# Minibinder variants against vacuolar protein-sorting-associated protein 25

The target is vacuolar protein-sorting-associated protein 25 from the Candida/Lodderomyces clade.

Target sequence: MDTAQPITLSSLSTFEFPRIHTFPPLYTKQPNQTIQQQQLESWTNIILSYCEFYKITSLTSEGQPRHSQLFSKAQFNLFPLLFENKSINRHVNADFKTTILTHLIHTKKAEYINLKRPELGIFIYWRSVVDWGNILYDYISNTGQKGTVMTLYELTKGGAGGGEIGASTEEDGLGEDNDNYNYTDYNNNNNNDDDDENLLPSELKNMDELLLIKVIQEYLVKQGKAQVLLNEYNQIGGVKIV

Starting binder: SEEELKAHAGNLATIWEESKDYVADDPEMLEAFEELMEEKGLEGKIEDAIENSTEDVDELMLSLFQVMMEVLESH

Modelled complex:
């Protein structure tokens, strides 16, 4: 009768794993070194593509997205498991997962957040520290925010430059009837909302704060493009992009 | 060593059966798999290496894995 099951296609916003992710032998560490290297290359590509799709910049030591990144559009319930595939009843065991993650670190595709505190997890470099630094620097420069002391939060959330609402507020005294421009953004499609108006690259919104600190201290400061202001606890209280 | 060859032949046998089972459910993949296996002359060699633990077990395992990766990436 009806031989076709009614299948609702998943959202196009869900990461589409390559077919090798459904091949059961991929999940078992192969003792042959040549095959194992091919497994590791496949897992490297899967992990990098997965993290780039969801804008995940760091994983826990168990290979899961760090908690702060789970509040993006990729919510817990829509967040497909990386190292487990229930459709074929397979998962990567702890030993092989360690081998895979170690391979990422060895090939410079990942790095421990802190070597002395491995429980903090690893950075995943689908974009390099240098590239992150250049993107952040260009954003701050193009929005006229160089020379302004900003918090780590402000650097990735639209900062002080997200003042389209603030500009409207200051004008209400002169234009008692000019509240139109306060509403221009709300009559637009969702796809051109805050991101377009703030010019904030979407990747910066999901950036792990520890990666941001690394980018500032290990690249921008060393290039003479940033100055760090420490608070009384020797923590970053402000950053000045110059 | 002979013991390593027997262990690798067992691993090849496992991958061989899992590969055949995997492609059997998809007619397009099965056709591509059989075509590549025939083109490379692998099926008889794999079956012989499994049965006799021949010295080329590791080479055949690599070839089978490469065939499967090609089939899976193209379908």
């Amino acid at each position: 009768m009806d031989t076709a099951q009614p299948i609702t296609l998943s959202s196009l916003s869900t990461f589409e794993f390559p077919r090798i992710h459904t091949f059961p032998p991929l999940y078992t560490k192969q003792p042959n070194q040549t095959i194992q290297q091919q497994q590791l290359e496949s897992w490297t590509n899967i992990i990098l593509s997965y993290c780039e799709f969801y804008k995940i910049t760091s994983l826990t030591s168990e290979g899961q997205p760090r908690h702060s990144q789970l509040f993006s559009k990729a919510q817990f319930n829509l967040f497909p498991l990386l190292f487990e595939n229930k459709s074929i009843n397979r998962h990567v065991n702890a030993d092989f997962k360690t081998t895979i993650l170690t391979h990422l670190i060895h090939t410079k595709k990942a790095e421990y957040i802190n070597l002395k505190r491995p429980e903090l997890g690893i950075f995943i470099y689908w974009r390099s520290v240098v590239d992150w630094g250049n993107i952040l620097y260009d954003y701050i420069s193009n929005t006229g925010q160089k020379g302004t002391v900003m918090t780590l939060y402000e650097l990735t959330k639209g900062g002080a430059g997200g003042g389209e609402i603030g500009a409207s507020t200051e004008e209400d005294g002169l234009g008692e009837d000019n509240d139109n421009y306060n509403y221009t953004d709300y009559n637009n499609n969702n796809n051109n909302d805050d991101d377009d108006e703030n010019l904030l690259p979407s990747e910066l919104k999901n950036m792990d704060e520890l990666l941001l600190i690394k980018v500032i201290q290990e690249y921008l400061v060393k290039q003479g493009k940033a100055q760090v202001l420490l608070n009384e606890y020797n923590q970053i209280g402000g950053v000045k992009i110059v | 060593s002979e013991e390593e060859l027997k262990a690798h032949a067992g691993n090849l046998a496992t991958i061989w059966e899992e590969s055949k089972d995997y492609v059997a459910d998809d007619p397009e993949m099965l056709e591509a798999f059989e075509e590549l296996m025939e083109e490379k002359g692998l099926e008889g060699k794999i079956e012989d290496a499994i049965e006799n633990s021949t010295e080329d077990v590791d080479e055949l395992m690599l070839s089978l894995f490469q065939v499967m990766m090609e089939v899976l990436e193209s379908h």

All structures and binding outcomes here come from computation, not from measurement.

## 1. F65→Y

Modelled with the target, the F65→Y mutant appears to be a far stronger binder than the starting design. The start has no reliable placement, whereas the new tyrosine in helix 4 rests against target F23, I35 and Q38. Its added hydroxyl may suit a site where nonpolar side chains meet a polar glutamine, although no hydrogen bond is evident. This mutant becomes the current lead.

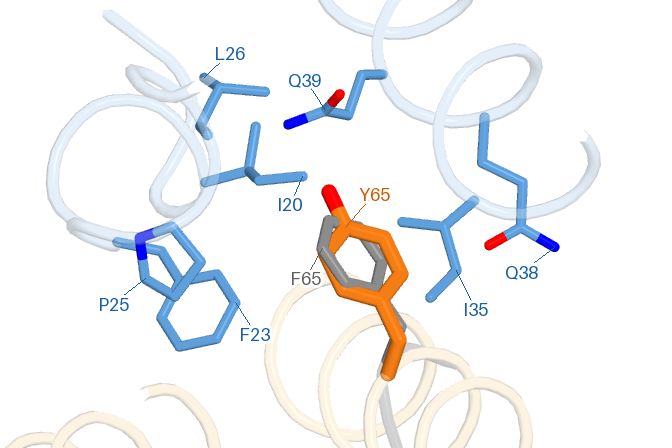
F65→Y, with the old side chain gray, the new one orange, and target residues including F23, I35 and Q38 blue. Each close-up shows one of several predicted models, with close polar atoms joined by dashes; only those that persist from model to model count as bonds in the text.

## 2. E18→R/Q66→N

Once E18→R/Q66→N is made, the binder is expected to grip far more loosely than the current lead. Binder E18, in helix 1, had lain against target P25 and formed a salt bridge with R90, while Q66, in helix 4, grazed target Q38. The mutant has no dependable binding mode. Repulsion between arginines is a plausible cause, but the edits are not separated.

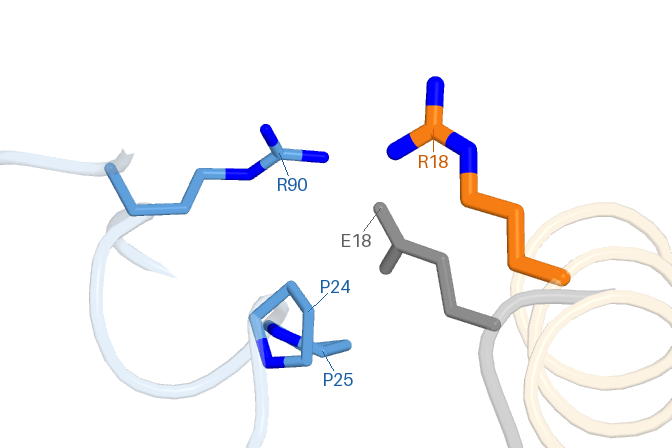
E18→R beside target P24, P25 and R90.

## 3. I15→T/Y65→F

With I15→T/Y65→F, predicted association is strongly disfavored relative to the current lead. Binder I15, in helix 1, had brushed target Q30, and Y65 had met target F23, I35 and Q38. Placement is now uncertain, as with the starting phenylalanine, so losing the tyrosine hydroxyl may be explanation enough.

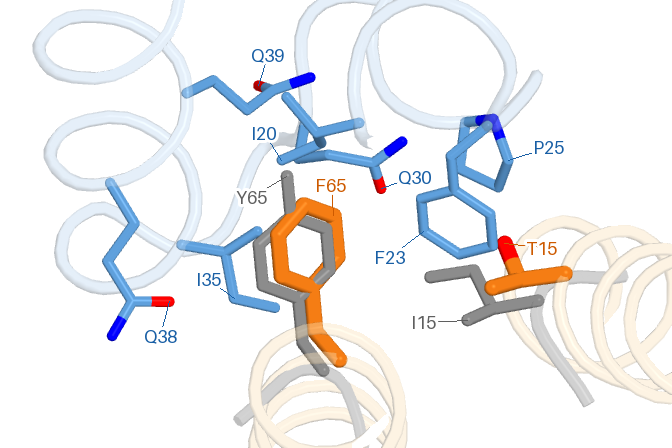
I15→T/Y65→F with target F23, P25, Q30, I35 and Q38.

## 4. S19→W

S19→W pushes predicted binding sharply downward. In helix 1, the serine only skims target F23, whereas tryptophan presses against it. Binder I15 gains packing with target P25, but binder E18 and Y22 lose theirs with target P25 and F23, respectively. The bulky ring seems to make its contact at its neighbors' expense.

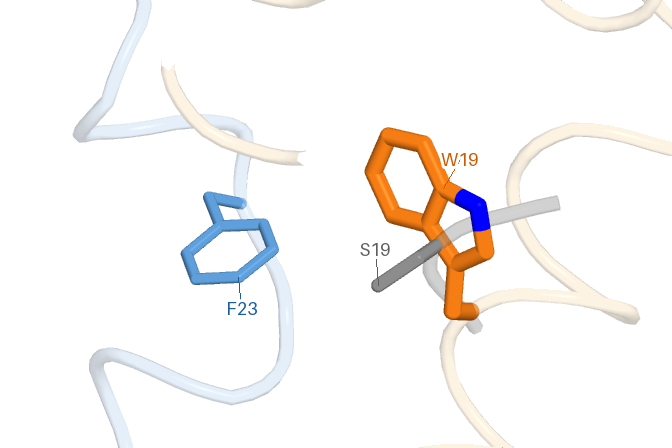
S19→W beside target F23.

## 5. I15→S

Carrying I15→S, the binder forms a modelled interaction far weaker than that of the current lead. The isoleucine makes only glancing contact with target Q30, yet with serine the binder cannot be placed reliably. That contact hardly explains the loss; a larger nonpolar side chain may be needed to seat helix 1.

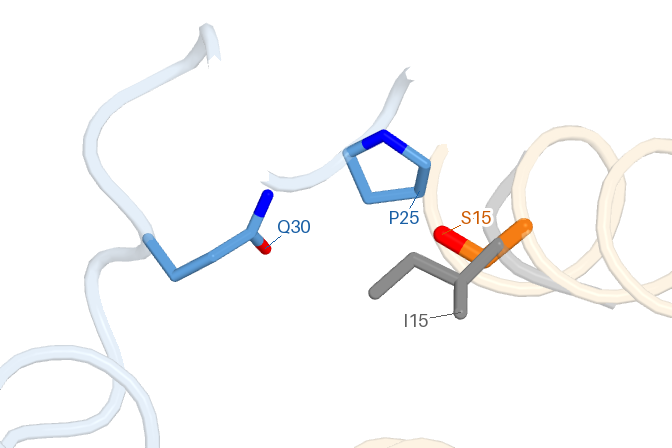
I15→S near target P25 and Q30.

## 6. E18→H/L62→G

The modelled E18→H/L62→G mutant appears to bind more weakly than the current lead. Histidine lies against target P24 and P25 but replaces the salt bridge to R90 with a hydrogen bond. In helix 4, leucine's packing against target T34 gives way to glycine's faint contact with N32 and I35. Although binder I15 gains packing with target P25, lost charge pairing, lost bulk or a more flexible helix could outweigh it.

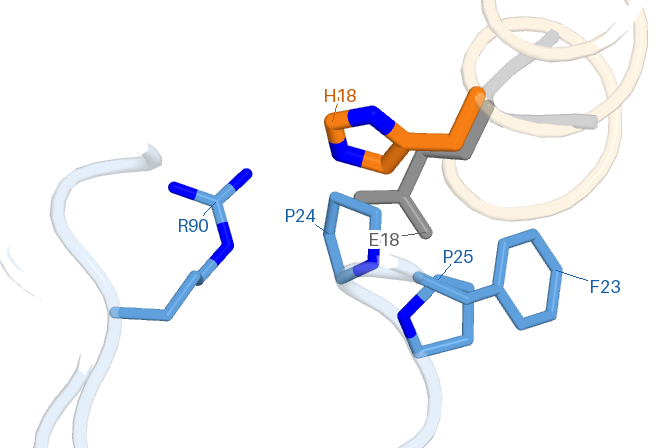
E18→H with target F23, P24, P25 and R90.

## 7. H75→N

Once H75→N is made, the binder is predicted to hold about as tightly as the current lead. Either residue, in the binder's terminal loop, makes a backbone hydrogen bond with target R19, which probably explains why the side chain matters little. The edit is not kept.

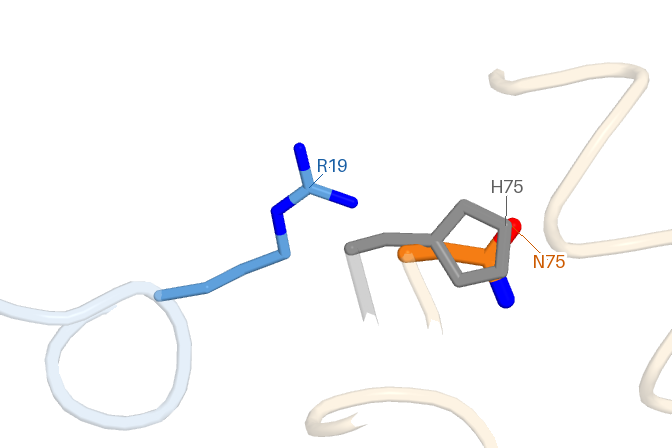
H75→N beside target R19.

## 8. M29→Q/D58→T

For M29→Q/D58→T, computed association is much less favorable than for the current lead. Binder M29, in helix 2, had leaned on target R19, and D58, in helix 4, had lightly touched target N32. No trustworthy arrangement remains. Glutamine is more polar than methionine and threonine sits poorly in helices, so either edit could contribute.

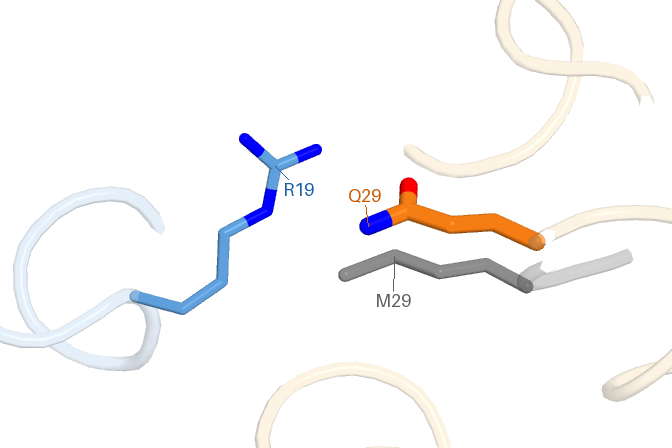
M29→Q beside target R19.

## 9. M69→W

M69→W drives computed binding steeply down. The methionine in helix 4 fits against target I20, while the tryptophan mutant finds no well-defined position on the target. A rigid double ring may be too large for a space that accepts a flexible chain.

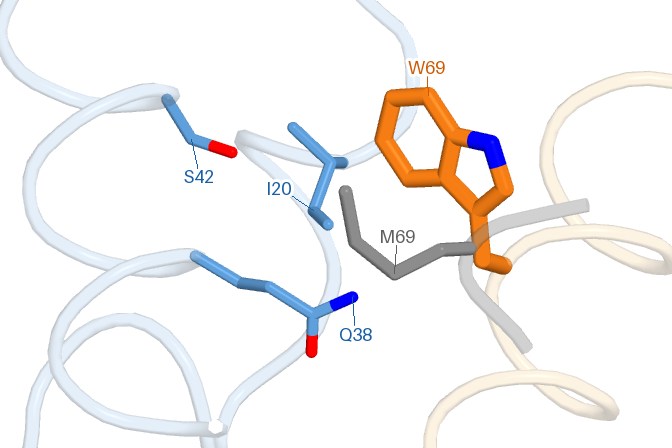
M69→W with target I20, Q38 and S42.

## 10. M29→Y/Y65→L

With M29→Y/Y65→L, the predicted interaction is far weaker than the current lead's. Methionine had contacted target R19, and tyrosine target F23, I35 and Q38; the complex is now poorly defined. Leucine lacks both the ring and the hydroxyl of Y65, a likely cost, though added bulk at binder position 29 may also matter.

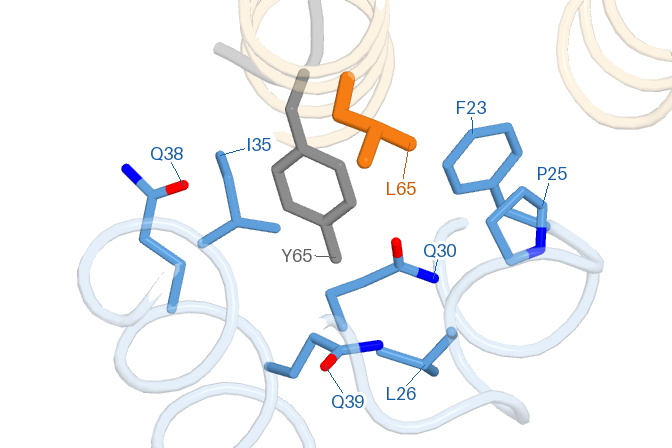
Y65→L among target residues including F23, P25, I35 and Q38.

## 11. L72→I

In the modelled complex, the L72→I mutant appears to be a far stronger binder than the current lead. Both isomers, in helix 4, nestle against target R19, I20 and F23, and binder E18 now also reaches target P24. Branching nearer the backbone may improve the fit, but the contacts do not fully explain so large a gain. The edit joins F65→Y in the current lead.

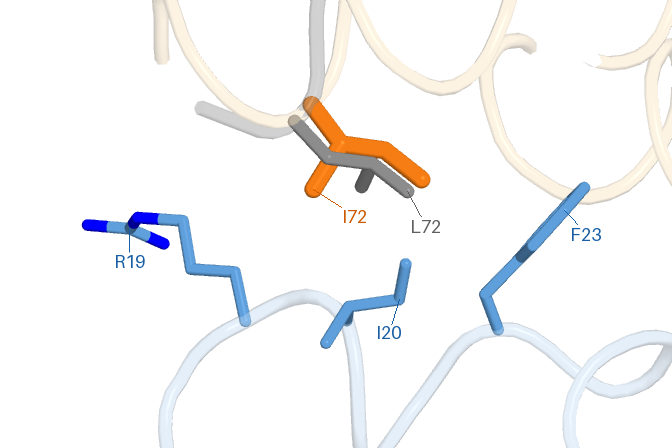
L72→I with target R19, I20 and F23.

## 12. I15→V/Y22→R

After I15→V/Y22→R, the binder is expected to hold more loosely than the current lead. Valine preserves the packing that I15 now has with target P25. Binder Y22, in helix 1, had hydrogen-bonded to target T22 and the R19 backbone while covering T22 and F23. Arginine bonds and packs with target T22 alone, suggesting that the lost reach to R19 and F23 matters, although valine's effect is not isolated.

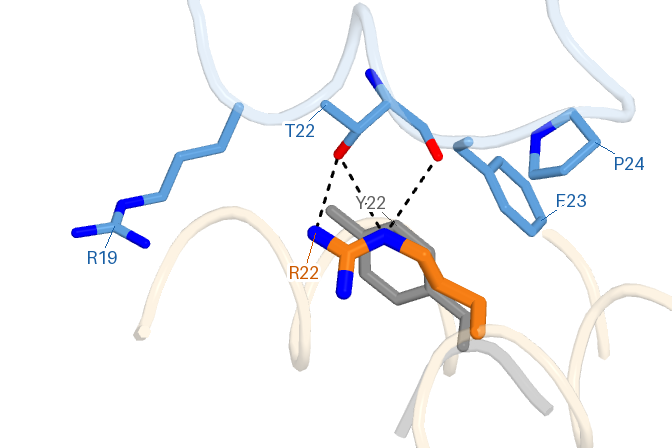
Y22→R with target R19, T22, F23 and P24.

## 13. E28→D

For the E28→D mutant, predicted association is on par with the current lead. Neither residue, in helix 2, keeps a lasting contact with the target, so shortening the side chain while retaining its charge presumably changes little. The edit is not kept.

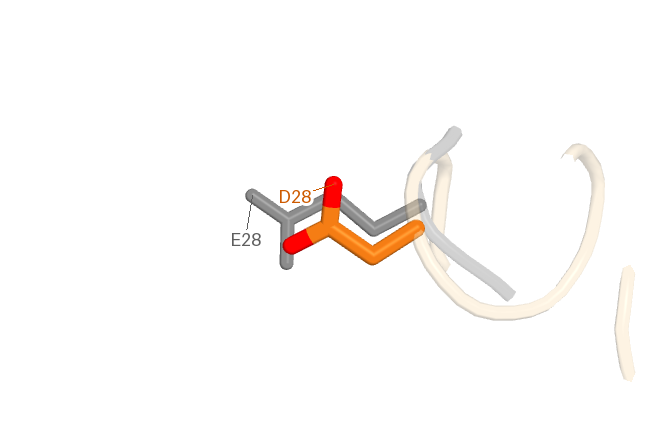
E28→D, with no target residue close enough to show.

## 14. V57→A/M61→A

V57→A/M61→A moves predicted binding upward. Both positions lie in helix 4. Residue 57 has no persistent target contact before or after, and shortening residue 61 reduces its packing with target I35 to a light touch. Binder D58, however, now hydrogen-bonds to target N32 and packs against it. Small, helix-favoring alanines may let this segment settle closer. Neither edit can be credited alone, and both enter the current lead.

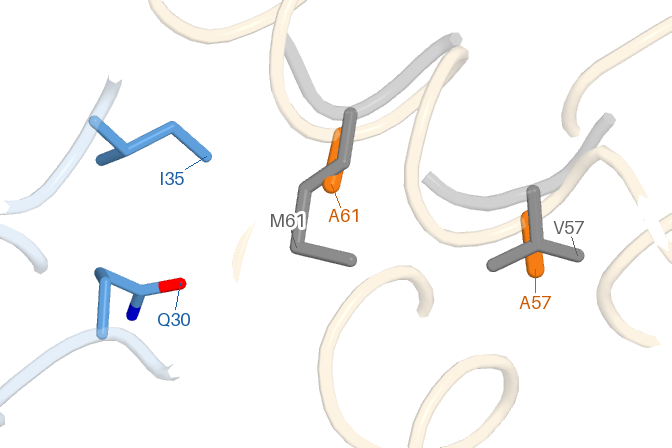
V57→A/M61→A with target Q30 and I35.

## 15. Y22→N/M68→W

The Y22→N/M68→W mutant is modelled as a weaker binder than the current lead. Asparagine touches target P24 but gives up tyrosine's hydrogen bonds and its packing with target T22 and F23. In helix 4, tryptophan meets target F23 as methionine did, and binder Y65 gains contact with target Q39. Losing Y22 is a plausible cause, but tryptophan may share the responsibility.

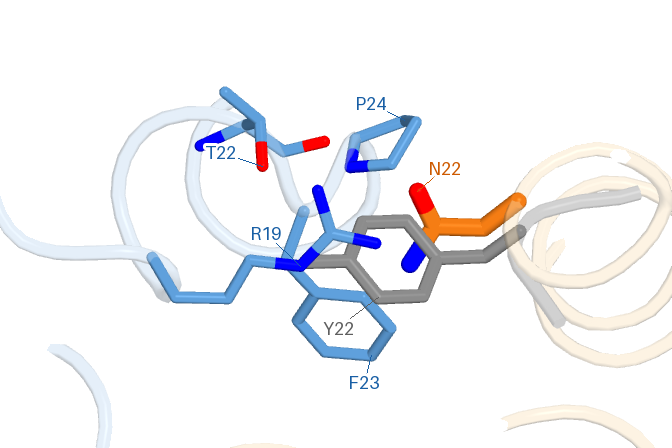
Y22→N with target R19, T22, F23 and P24.

## 16. D58→G/I72→H

Once D58→G/I72→H is made, the predicted grip is looser than the current lead's. Glycine only grazes target N32, forfeiting aspartate's hydrogen bond and packing. Histidine keeps isoleucine's partners, target R19, I20 and F23, but is more polar. Binder Y22 loses its hydrogen bond to target T22, while Y65 gains packing with target Q38 and Q39. Either edit could account for the decline, and neither is kept.

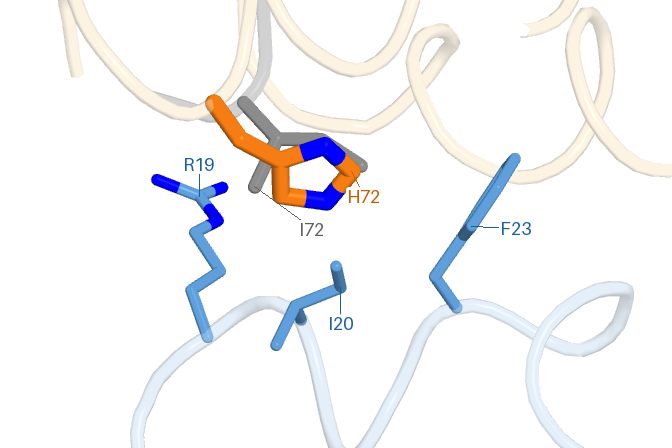
I72→H with target R19, I20 and F23.

## The resulting design

The best design carries V57→A/M61→A/F65→Y/L72→I. It is predicted to bind far better than the start, with a confidently modelled interface.

Final binder: SEEELKAHAGNLATIWEESKDYVADDPEMLEAFEELMEEKGLEGKIEDAIENSTEDADELALSLYQVMMEVIESH

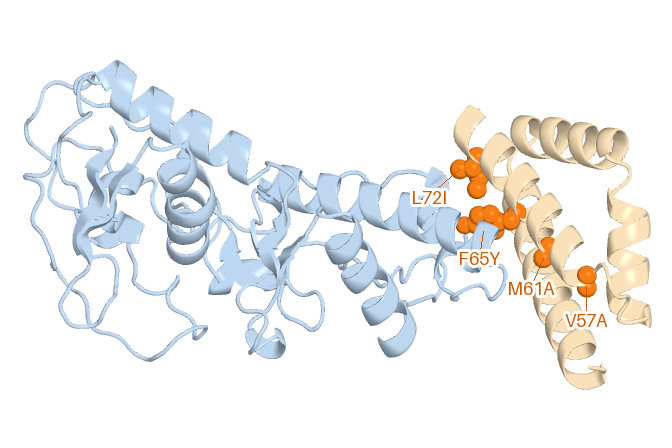
The final complex, with the target pale blue, the binder pale orange, and side chains that differ from the start as orange spheres.

## What the target wants

The predictions favor close-fitting coverage of target I20, F23, P25 and I35. The clearest preferences, each shown by a single edit, are tyrosine over phenylalanine at binder position 65, isoleucine over leucine at 72, isoleucine over serine at 15, and avoidance of tryptophan at 19 and 69. Binder L62, M68 and M69 extend the nonpolar face, and alanines at 57 and 61 are favored as a pair.

Around that face, the favored design pairs binder E18 and D26 with the positive charges of target R90 and R19, and lays binder M29 against R19. Hydrogen bonds link binder Y22 to target T22 and the R19 backbone, binder D58 to target N32, and binder N11 to target Q30. Support for these residues is less direct, since they are changed only alongside others or not at all.

Conservative edits at binder positions 28 and 75 make little predicted difference. The predictions disfavor combinations that remove the acid at 18, replace the tyrosine at 22, or put glycine into helix 4.